# Side-chain changes in a nanobody against a Hyphomicrobiales DUF3168 protein

The starting design was a 122-residue nanobody (VHH) modeled against a DUF3168 domain-containing protein from Hyphomicrobiales. All structures and binding effects described here, however plausible, were computed rather than measured.

Target sequence: MSARNVLQTAIHAVLSADATLTALIAEDGIVDRRLPTQRLPVIVYGAVDARNLTADIERTEEHKLTFEIWSDAPGRREIEQIVDRLSLLLGDVSLSLDGYVLINLQRSGVTVRRQARSGYFYAEVRFRAVTETA

Starting binder: QVQLVESGGGLVQAGASLRLSCAASGSTDGSFYYVEGWYRQAPGKQRELVAAILSGIPIENYADSVKGRFTISRDRAKNMVYLQMNSLKPEDTAVYYCNFLDLDDFRFEKSWGQGTQVTVSS

Predicted starting complex, target first:
């Protein structure tokens, strides 16, 4: 598996196994894409951009990860709790990657807004990860 | 495909202990990432995650309502997952389900068995 796929799989395992996070979102609410029938709140895996950082013998990749969060609550509390828990889980986790070493995983940005048309709250939580071939 | 059968439920008094068992059949071979979890559903409530073990990452997670009282464990030789439930309370009354989420092929969909009923009387 690619470093990107191994990283995303490890992240999904951590998020799916966290009882606090899963209590904040809908059942089966961590998904690759939001279907029209998906109950809210939901965490959607967004864009992933990967690029090589070195031309040396050892391959090092940078990954830019986006998590999209949707909430239909009347206020911001629900989506902020989800953002906070997601950030905590990925900020404190030691990930074992099959065939790779995780050098760094850091939150690089958060945007929270209300979508004018629906009134739903939407968040993007962005992370930067660096992996090396093991 | 992994097939799961829960057992060990029953009617007990508050303060008692029970040990639930989850027998897995079929293959878990070759999966590096998988989540083994116990869930429960009380009448009129959504199913909630109670405890989970991640393979490849030595993390055990518990719902706040059961921390210190419940322990999840795995016997890989017997292909069994257990939930030791101590100091049971009436609010632990529910149908308990186990589930195995194989993440190596990005299948996120869960299927559920019949579960095992736990009833705690006061």
């Amino acid at each position: 598996m690619s470093a990107r796929n191994v990283l995303q799989t490890a992240i999904h395992a951590v998020l799916s196994a966290d009882a606090t996070l899963t209590a904040l979102i809908a059942e089966d609410g961590i998904v690759d894409r939001r279907l029209p029938t998906q109950r809210l709140p939901v965490i959607v895996y967004g864009a992933v951009d990967a690029r090589n950082l070195t031309a040396d013998i050892e391959r090092t990749e940078e990954h830019k990860l986006t998590f999209e969060i949707w909430s239909d609550a009347p206020g911001r509390r629900e989506i902020e709790q989800i953002v906070d828990r997601l950030s905590l889980l990925l900020g404190d986790v030691s990930l074992s990657l099959d065939g790779y070493v995780l050098i760094n995983l850091q939150r690089s940005g958060v945007t929270v807004r209300r979508q004018a048309r629906s009134g739903y709250f939407y968040a993007e939580v962005r992370f930067r990860a660096v992996t090396e071939t093991a | 495909q992994v097939q799961l059968v829960e057992s060990g439920g029953g009617l007990v008094q508050a303060g008692a202990s029970l040990r639930l068992s989850c027998a897995a059949s079929g293959s878990t071979d070759g999966s590096f990432y998988y989540v083994e979890g116990w869930y429960r559903q009380a009448p009129g409530k959504q199913r909630e995650l109670v405890a989970a073990i991640l393979s490849g990452i030595p993390i055990e997670n518990y719902a706040d309502s059961v921390k210190g009282r419940f322990t999840i464990s795995r016997d890989r030789a017997k292909n069994m997952v257990y939930l030791q439930m101590n100091s049971l309370k009436p609010e632990d009354t529910a149908v308990y389900y186990c589930n195995f989420l194989d993440l190596d092929d990005f299948r996120f969909e869960k299927s559920w068995g019949q579960g095992t009923q736990v009833t705690v009387s006061s």

Residues are numbered sequentially along each chain, not by an antibody scheme. The binder lay across a target helix rich in small side chains. Its Tyr33 and Val35 (CDR1), Ala52 and Leu54 (CDR2), and Leu103 (CDR3) covered a surface including target Thr9, Ala10, Ala13, Val14 and Ala17. At the edges, binder Phe32 met target Asp98, and binder Phe108 met target His12 and Asp32. Each step altered the template, meaning the best design up to that point.

## Step 1: F32Y/L54Y

When F32Y/L54Y was modeled, the complex was strongly destabilized, and no reliable binding mode emerged. Binder Phe32 had rested against target Asp98, and Leu54 against target Ala13, Val14 and Ala17. A bulky tyrosine may have crowded that helical patch, but neither change was isolated.

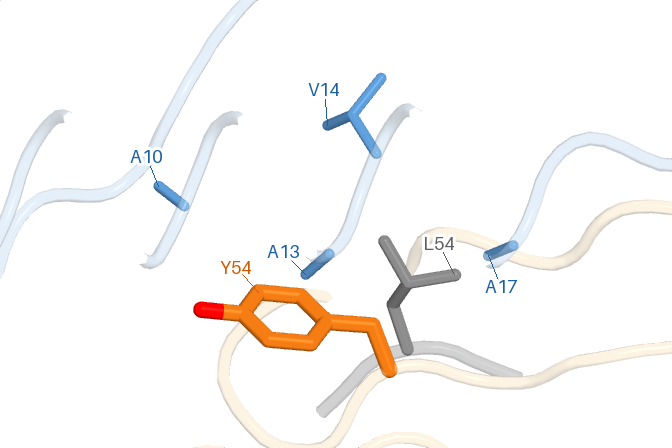
L54Y is shown near target Ala10, Ala13, Val14 and Ala17, with the old side chain gray, the new one orange and target residues blue. Each close-up shows one of several predicted models, with close polar atoms joined by dashes; a bond that most other predictions lack is treated as absent in the text.

## Step 2: V35I/I57E/D105G

V35I/I57E/D105G was a predicted improvement and became the template. The longer Ile35 kept valine's contacts with target Ala13 and Ala17 and also reached Ser16, plausibly covering more of the helix. Binder Ile57 had only grazed the target, while Glu57, and position 105 before and after, made no persistent contact. Framework Gln46 gained a hydrogen bond to the backbone of target Ile25. No single change could be credited.

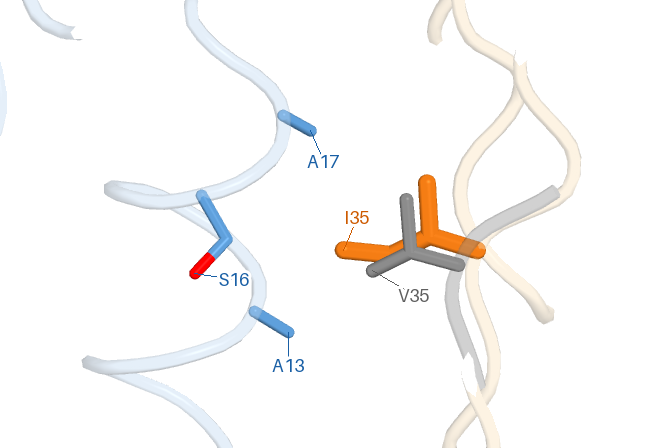
V35I is shown beside target Ala13, Ser16 and Ala17.

## Step 3: L103V

Predicted engagement of the target by the L103V variant intensified, and the change was carried forward. Valine retained leucine's contacts with target His12 and Ala13 and added Thr9, while binder Phe32 gained contact with target Ser96. The shorter side chain may have let CDR3 sit more snugly against the helix.

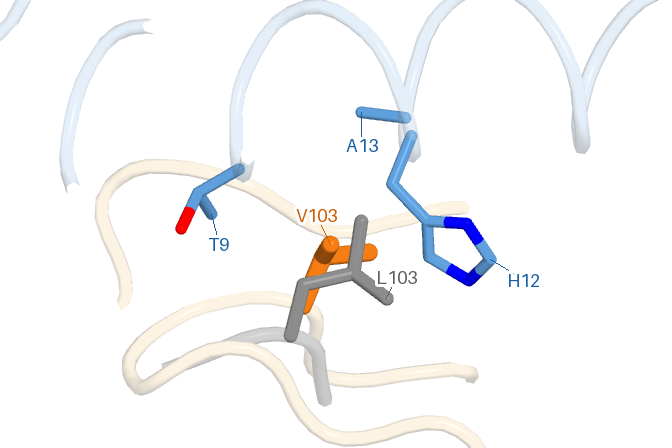
L103V is shown beside target Thr9, His12 and Ala13.

## Step 4: L54I

Modeling L54I greatly destabilized the complex. In the template, Leu54 touched target Ala13 and Val14; isoleucine reached both, and Ala17 as well. The contacts therefore did not explain the loss, which suggested a sensitivity to side-chain shape. Leucine was retained.

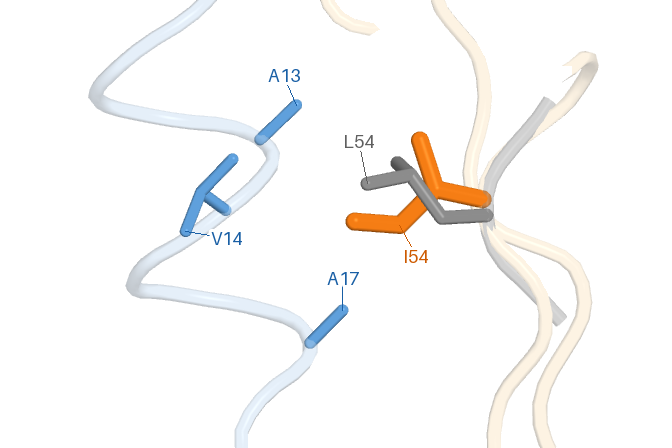
L54I is shown beside target Ala13, Val14 and Ala17.

## Step 5: F32I/L54I/V103E

F32I/L54I/V103E was a large predicted regression, with no dependable placement on the target. It repeated the unfavorable L54I, removed the binder ring lying along target Ser96, Leu97 and Asp98, and put a charge where Val103 had met the helix.

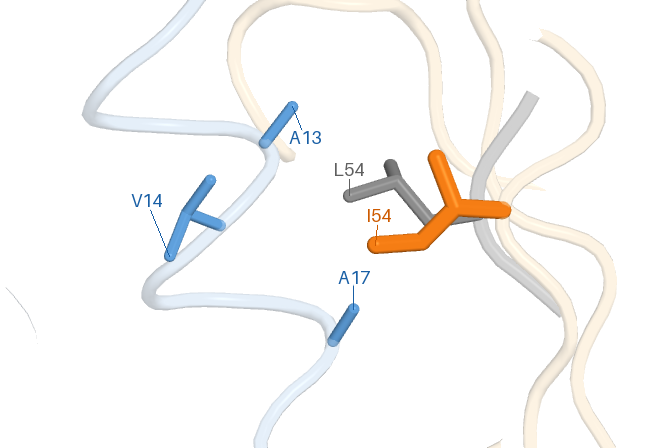
L54I, laid onto the template's pose, is shown near target Ala13, Val14 and Ala17.

## Step 6: N61H/F108Y/K110Y

Computed engagement by N61H/F108Y/K110Y waned sharply, leaving the binder's position uncertain. Binder Asn61 had touched target Ala17, Phe108 had lain against target His12 and Asp32, and Lys110 had brushed target Asp28. Added bulk or the lost positive charge could have contributed.

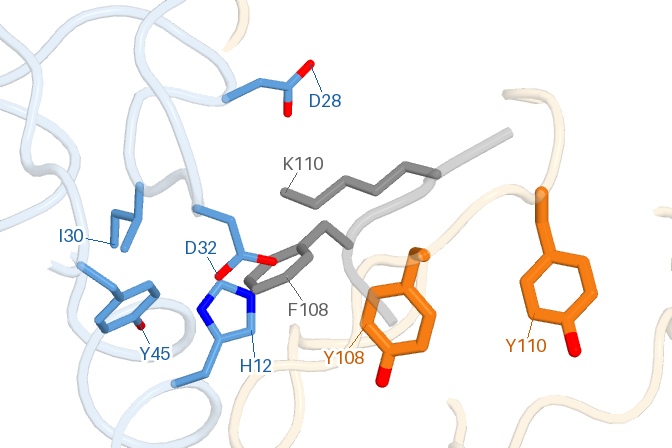
F108Y and K110Y, laid onto the template's pose, are shown near target His12, Asp28, Ile30, Asp32 and Tyr45.

## Step 7: F32L/F106I/F108I

When F32L/F106I/F108I was modeled, the complex was severely destabilized and had no well-defined arrangement. Aliphatic side chains replaced three binder rings at once, including Phe106, which had contacted target Gln8, Asp32 and Tyr45. Their separate contributions could not be resolved.

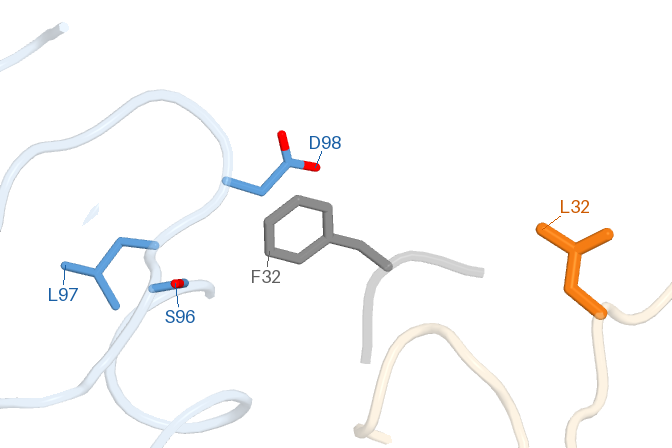
F32L, laid onto the template's pose, is shown near target Ser96, Leu97 and Asp98.

## Step 8: S55N/K110E

S55N/K110E fell far below the template in the prediction, without a credible binding mode. Binder Ser55 had made no lasting contact, whereas Lys110 lay near target Asp28. Repulsion between Glu110 and that aspartate was a possible cause, although S55N was not excluded.

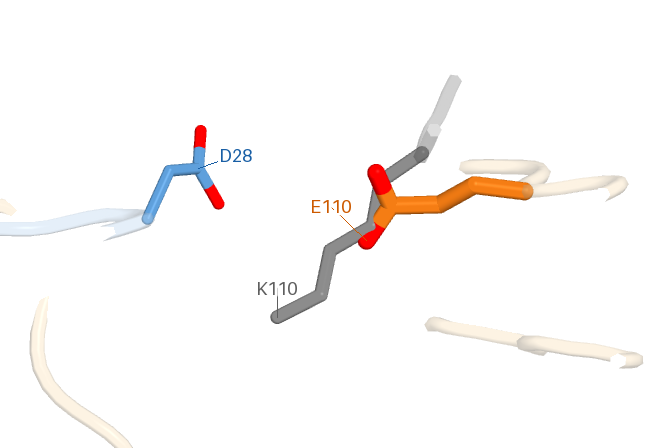
K110E, laid onto the template's pose, is shown near target Asp28.

## Step 9: F32D/K110R

Predicted engagement by the F32D/K110R variant waned. Arg110 turned a marginal contact with target Asp28 into a salt bridge, and the backbone of binder Gly105 gained a hydrogen bond to target Thr9. However, binder Asp32 gave up phenylalanine's packing and sat close to the like-charged target Asp98, while Val103 lost target Ala13. These costs apparently outweighed the gains.

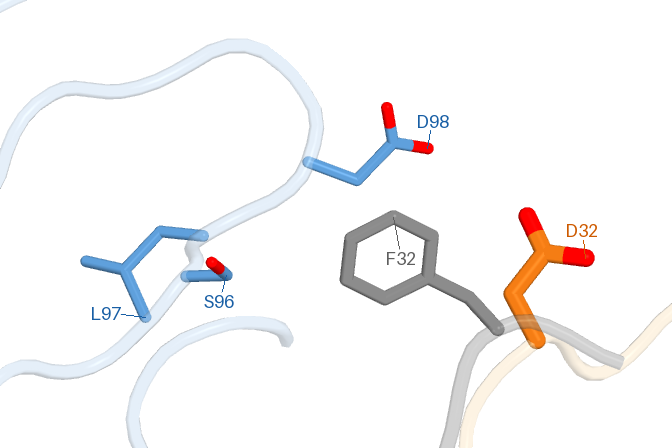
F32D is shown beside target Ser96, Leu97 and Asp98.

## Step 10: Y33R

With Y33R, the modeled complex was destabilized. Arginine preserved the hydrogen bond to the backbone of target Ser96 and the contacts with Ala10 and Ala13, but lost Thr9. Binder Phe32 also lost target Ser96 and Leu97, and Val103 lost target Ala13. The tyrosine ring probably supported neighboring packing better than a flexible, charged chain could.

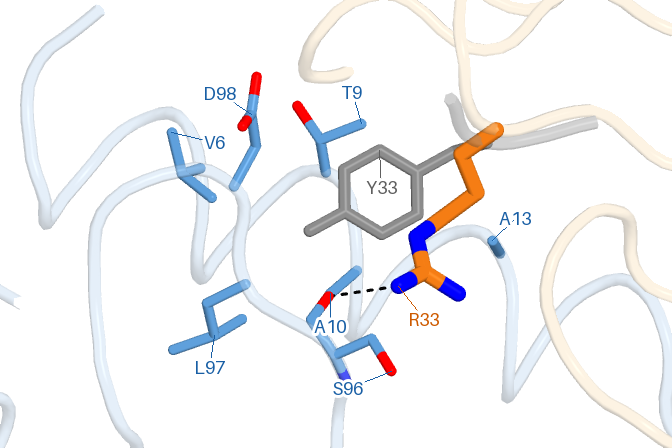
Y33R is shown near target Val6, Thr9, Ala10, Ala13, Ser96, Leu97 and Asp98.

## Step 11: Y33F/L54K/D104Y

Y33F/L54K/D104Y was a major computed regression and could not be positioned reliably. Phe33 lacked the hydroxyl that presumably bonded to target Ser96, and Lys54 brought a charge to the nonpolar target Ala13 and Val14. Tyr104 added bulk where aspartate had only skimmed target Thr9. Any of these could have mattered.

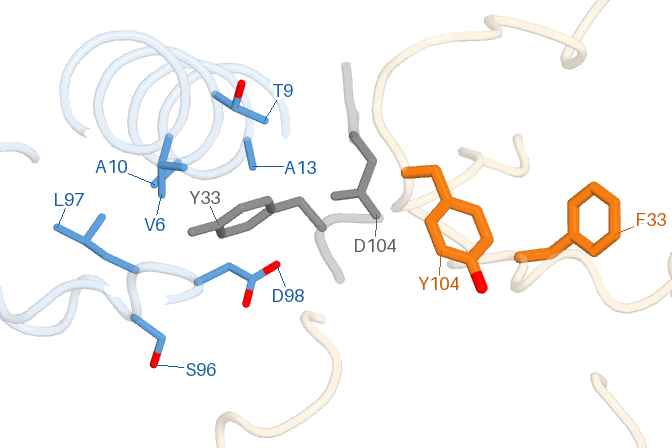
Y33F and D104Y, laid onto the template's pose, are shown near target Val6, Thr9, Ala10, Ala13, Ser96, Leu97 and Asp98.

## Step 12: I35Y/V103L

Modeled engagement by I35Y/V103L dropped steeply, and no convincing complex formed. Leu103 reversed the gain of step 3 but had been accommodated in earlier designs. This pointed tentatively to Tyr35, which may have been too large for isoleucine's place against target Ala13, Ser16 and Ala17.

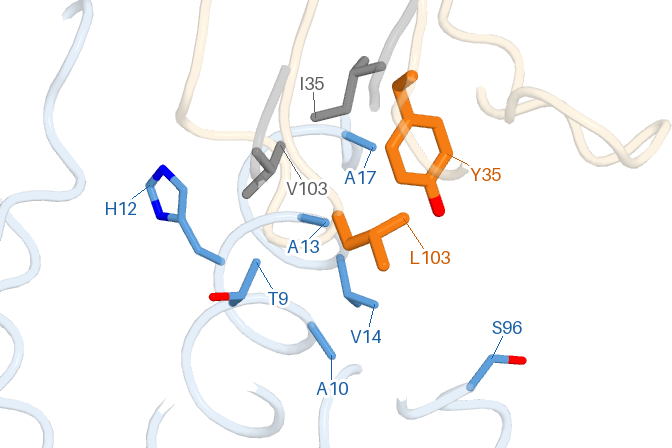
V103L and I35Y, laid onto the template's pose, are shown near target Thr9, Ala10, His12, Ala13, Val14, Ala17 and Ser96.

## Step 13: L54V/N61M

When L54V/N61M was modeled, the complex was heavily destabilized and its geometry was unresolved. Valine shortened the side chain facing target Ala13 and Val14 and shared the β-branching of the unfavorable isoleucine. Methionine removed a polar amide beside target Ala17, so the cause remained ambiguous.

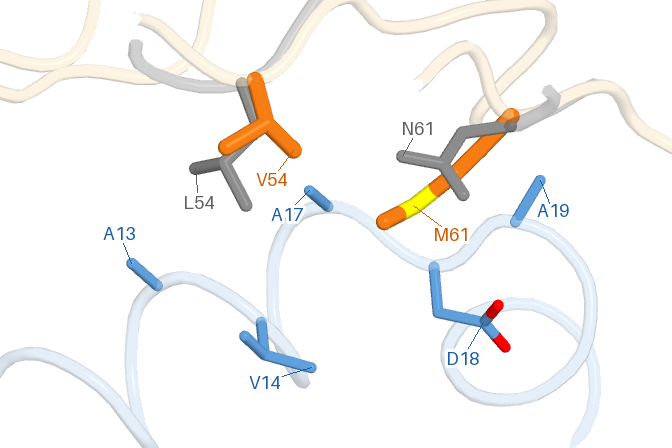
N61M and L54V, laid onto the template's pose, are shown near target Ala13, Val14, Ala17, Asp18 and Ala19.

## Step 14: D104R/F108H

D104R/F108H was predicted to be far inferior to the template, with no trustworthy orientation. It reversed a binder charge near target Thr9 and put a smaller, polar ring where Phe108 had met target His12 and Asp32.

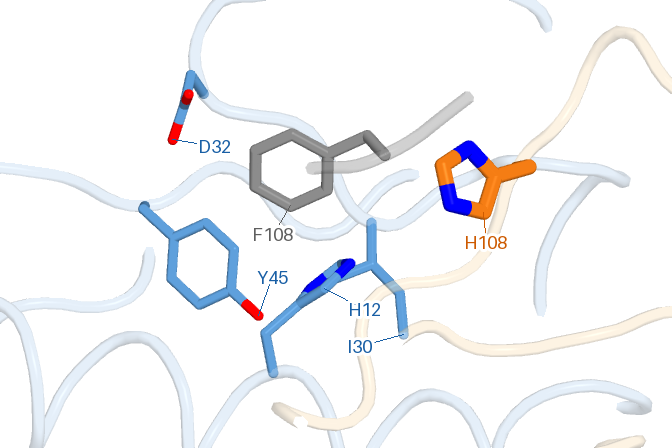
F108H, laid onto the template's pose, is shown near target His12, Ile30, Asp32 and Tyr45.

## Step 15: F108H

Predicted engagement by the F108H variant fell sharply, again without a settled binding mode. This change alone was thus sufficient to account for step 14. The site beside target His12 appeared to favor a nonpolar side chain over an imidazole.

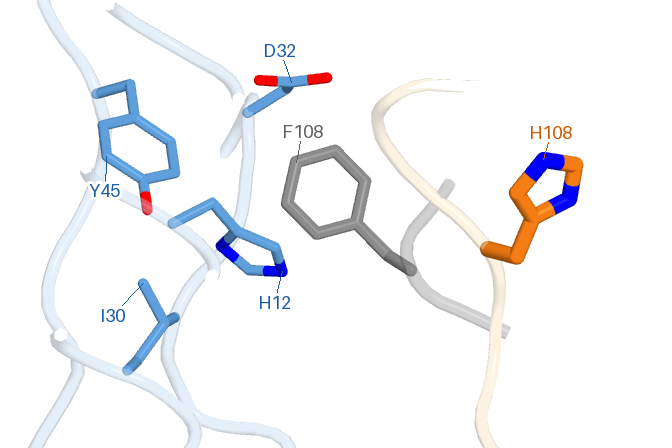
F108H, laid onto the template's pose, is shown near target His12, Ile30, Asp32 and Tyr45.

## Step 16: F32M/A52R/F106S

Modeling F32M/A52R/F106S greatly destabilized the complex and left the binder without a clear position. Arg52 introduced bulk and charge where alanine had touched target Ala17, and Ser106 removed the ring against target Gln8, Asp32 and Tyr45. Both were plausible liabilities, and neither could be separated from the replacement of Phe32 beside target Asp98.

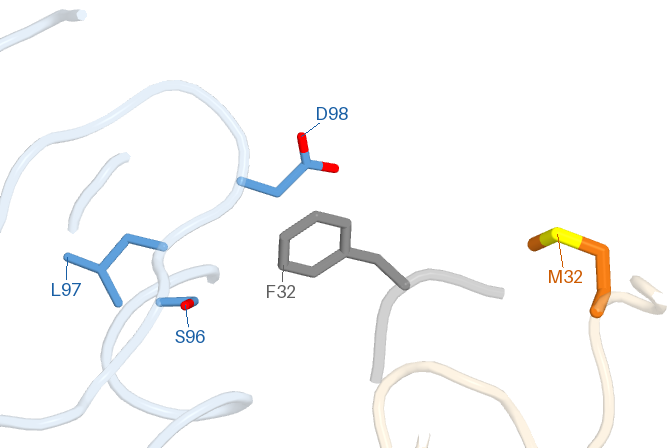
F32M, laid onto the template's pose, is shown near target Ser96, Leu97 and Asp98.

## Step 17: F32N/F108I

F32N/F108I was a predicted improvement and became the template. Asn32 gave up contact with target Ser96 and Leu97 but hydrogen-bonded to Asp98, its neutral amide plausibly suiting that carboxylate better than the aspartate of step 9. Ile108 kept target His12 and lost target Asp32. The backbones of binder Gly105 and Phe106 gained hydrogen bonds to target Thr9 and His12, respectively. Neither change was isolated, but F108I, also present in step 7, was evidently tolerated in this setting.

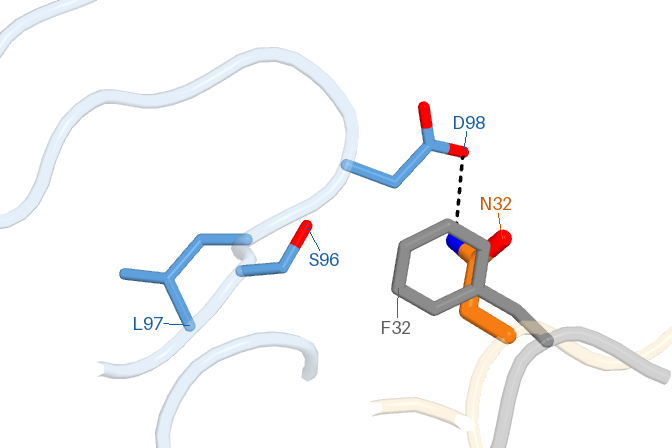
F32N is shown beside target Ser96, Leu97 and Asp98.

## Final design

The best design carried F32N/V35I/I57E/L103V/D105G/F108I. Its predicted binding was far better than that of the starting design, with moderate confidence in the interface.

Final binder: QVQLVESGGGLVQAGASLRLSCAASGSTDGSNYYIEGWYRQAPGKQRELVAAILSGEPIENYADSVKGRFTISRDRAKNMVYLQMNSLKPEDTAVYYCNFLDVDGFRIEKSWGQGTQVTVSS

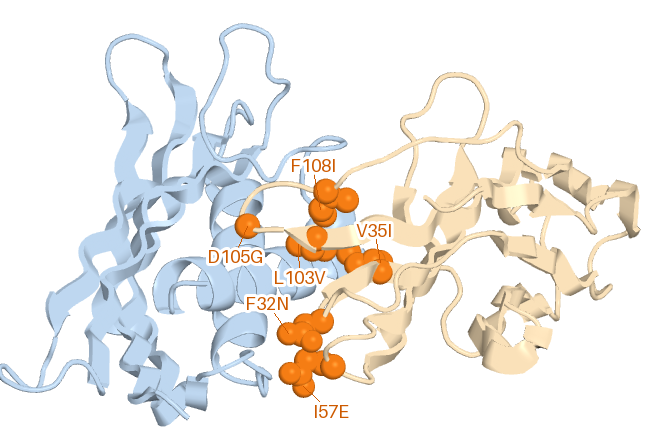
The whole final complex is shown with the target pale blue, the binder pale orange and the side chains that differ from the start as orange spheres.

## What the predictions favor against this target

The predictions favored compact nonpolar side chains over the target helix from Thr9 to Ala17: isoleucine at binder position 35, valine at 103 and specifically leucine at 54. Tyr33 linked this helix to the backbone of target Ser96. Position 108 accepted phenylalanine or isoleucine against target His12, and Phe106 covered target Gln8, Asp32 and Tyr45, although it was never changed alone.

Polar partners surrounded this core in the final model. Binder Asn32 bonded to target Asp98, Asn61 to target Asp18, and Lys110 to target Asp28. Binder Gln46 and Glu57 reached the target backbone.

The clearest changes to avoid were L54I, F108H and Y33R, each predicted to be unfavorable alone. Combined changes argued more tentatively against acidic residues facing target Asp28 or Asp98, and against bulky or charged side chains over the helix's alanines.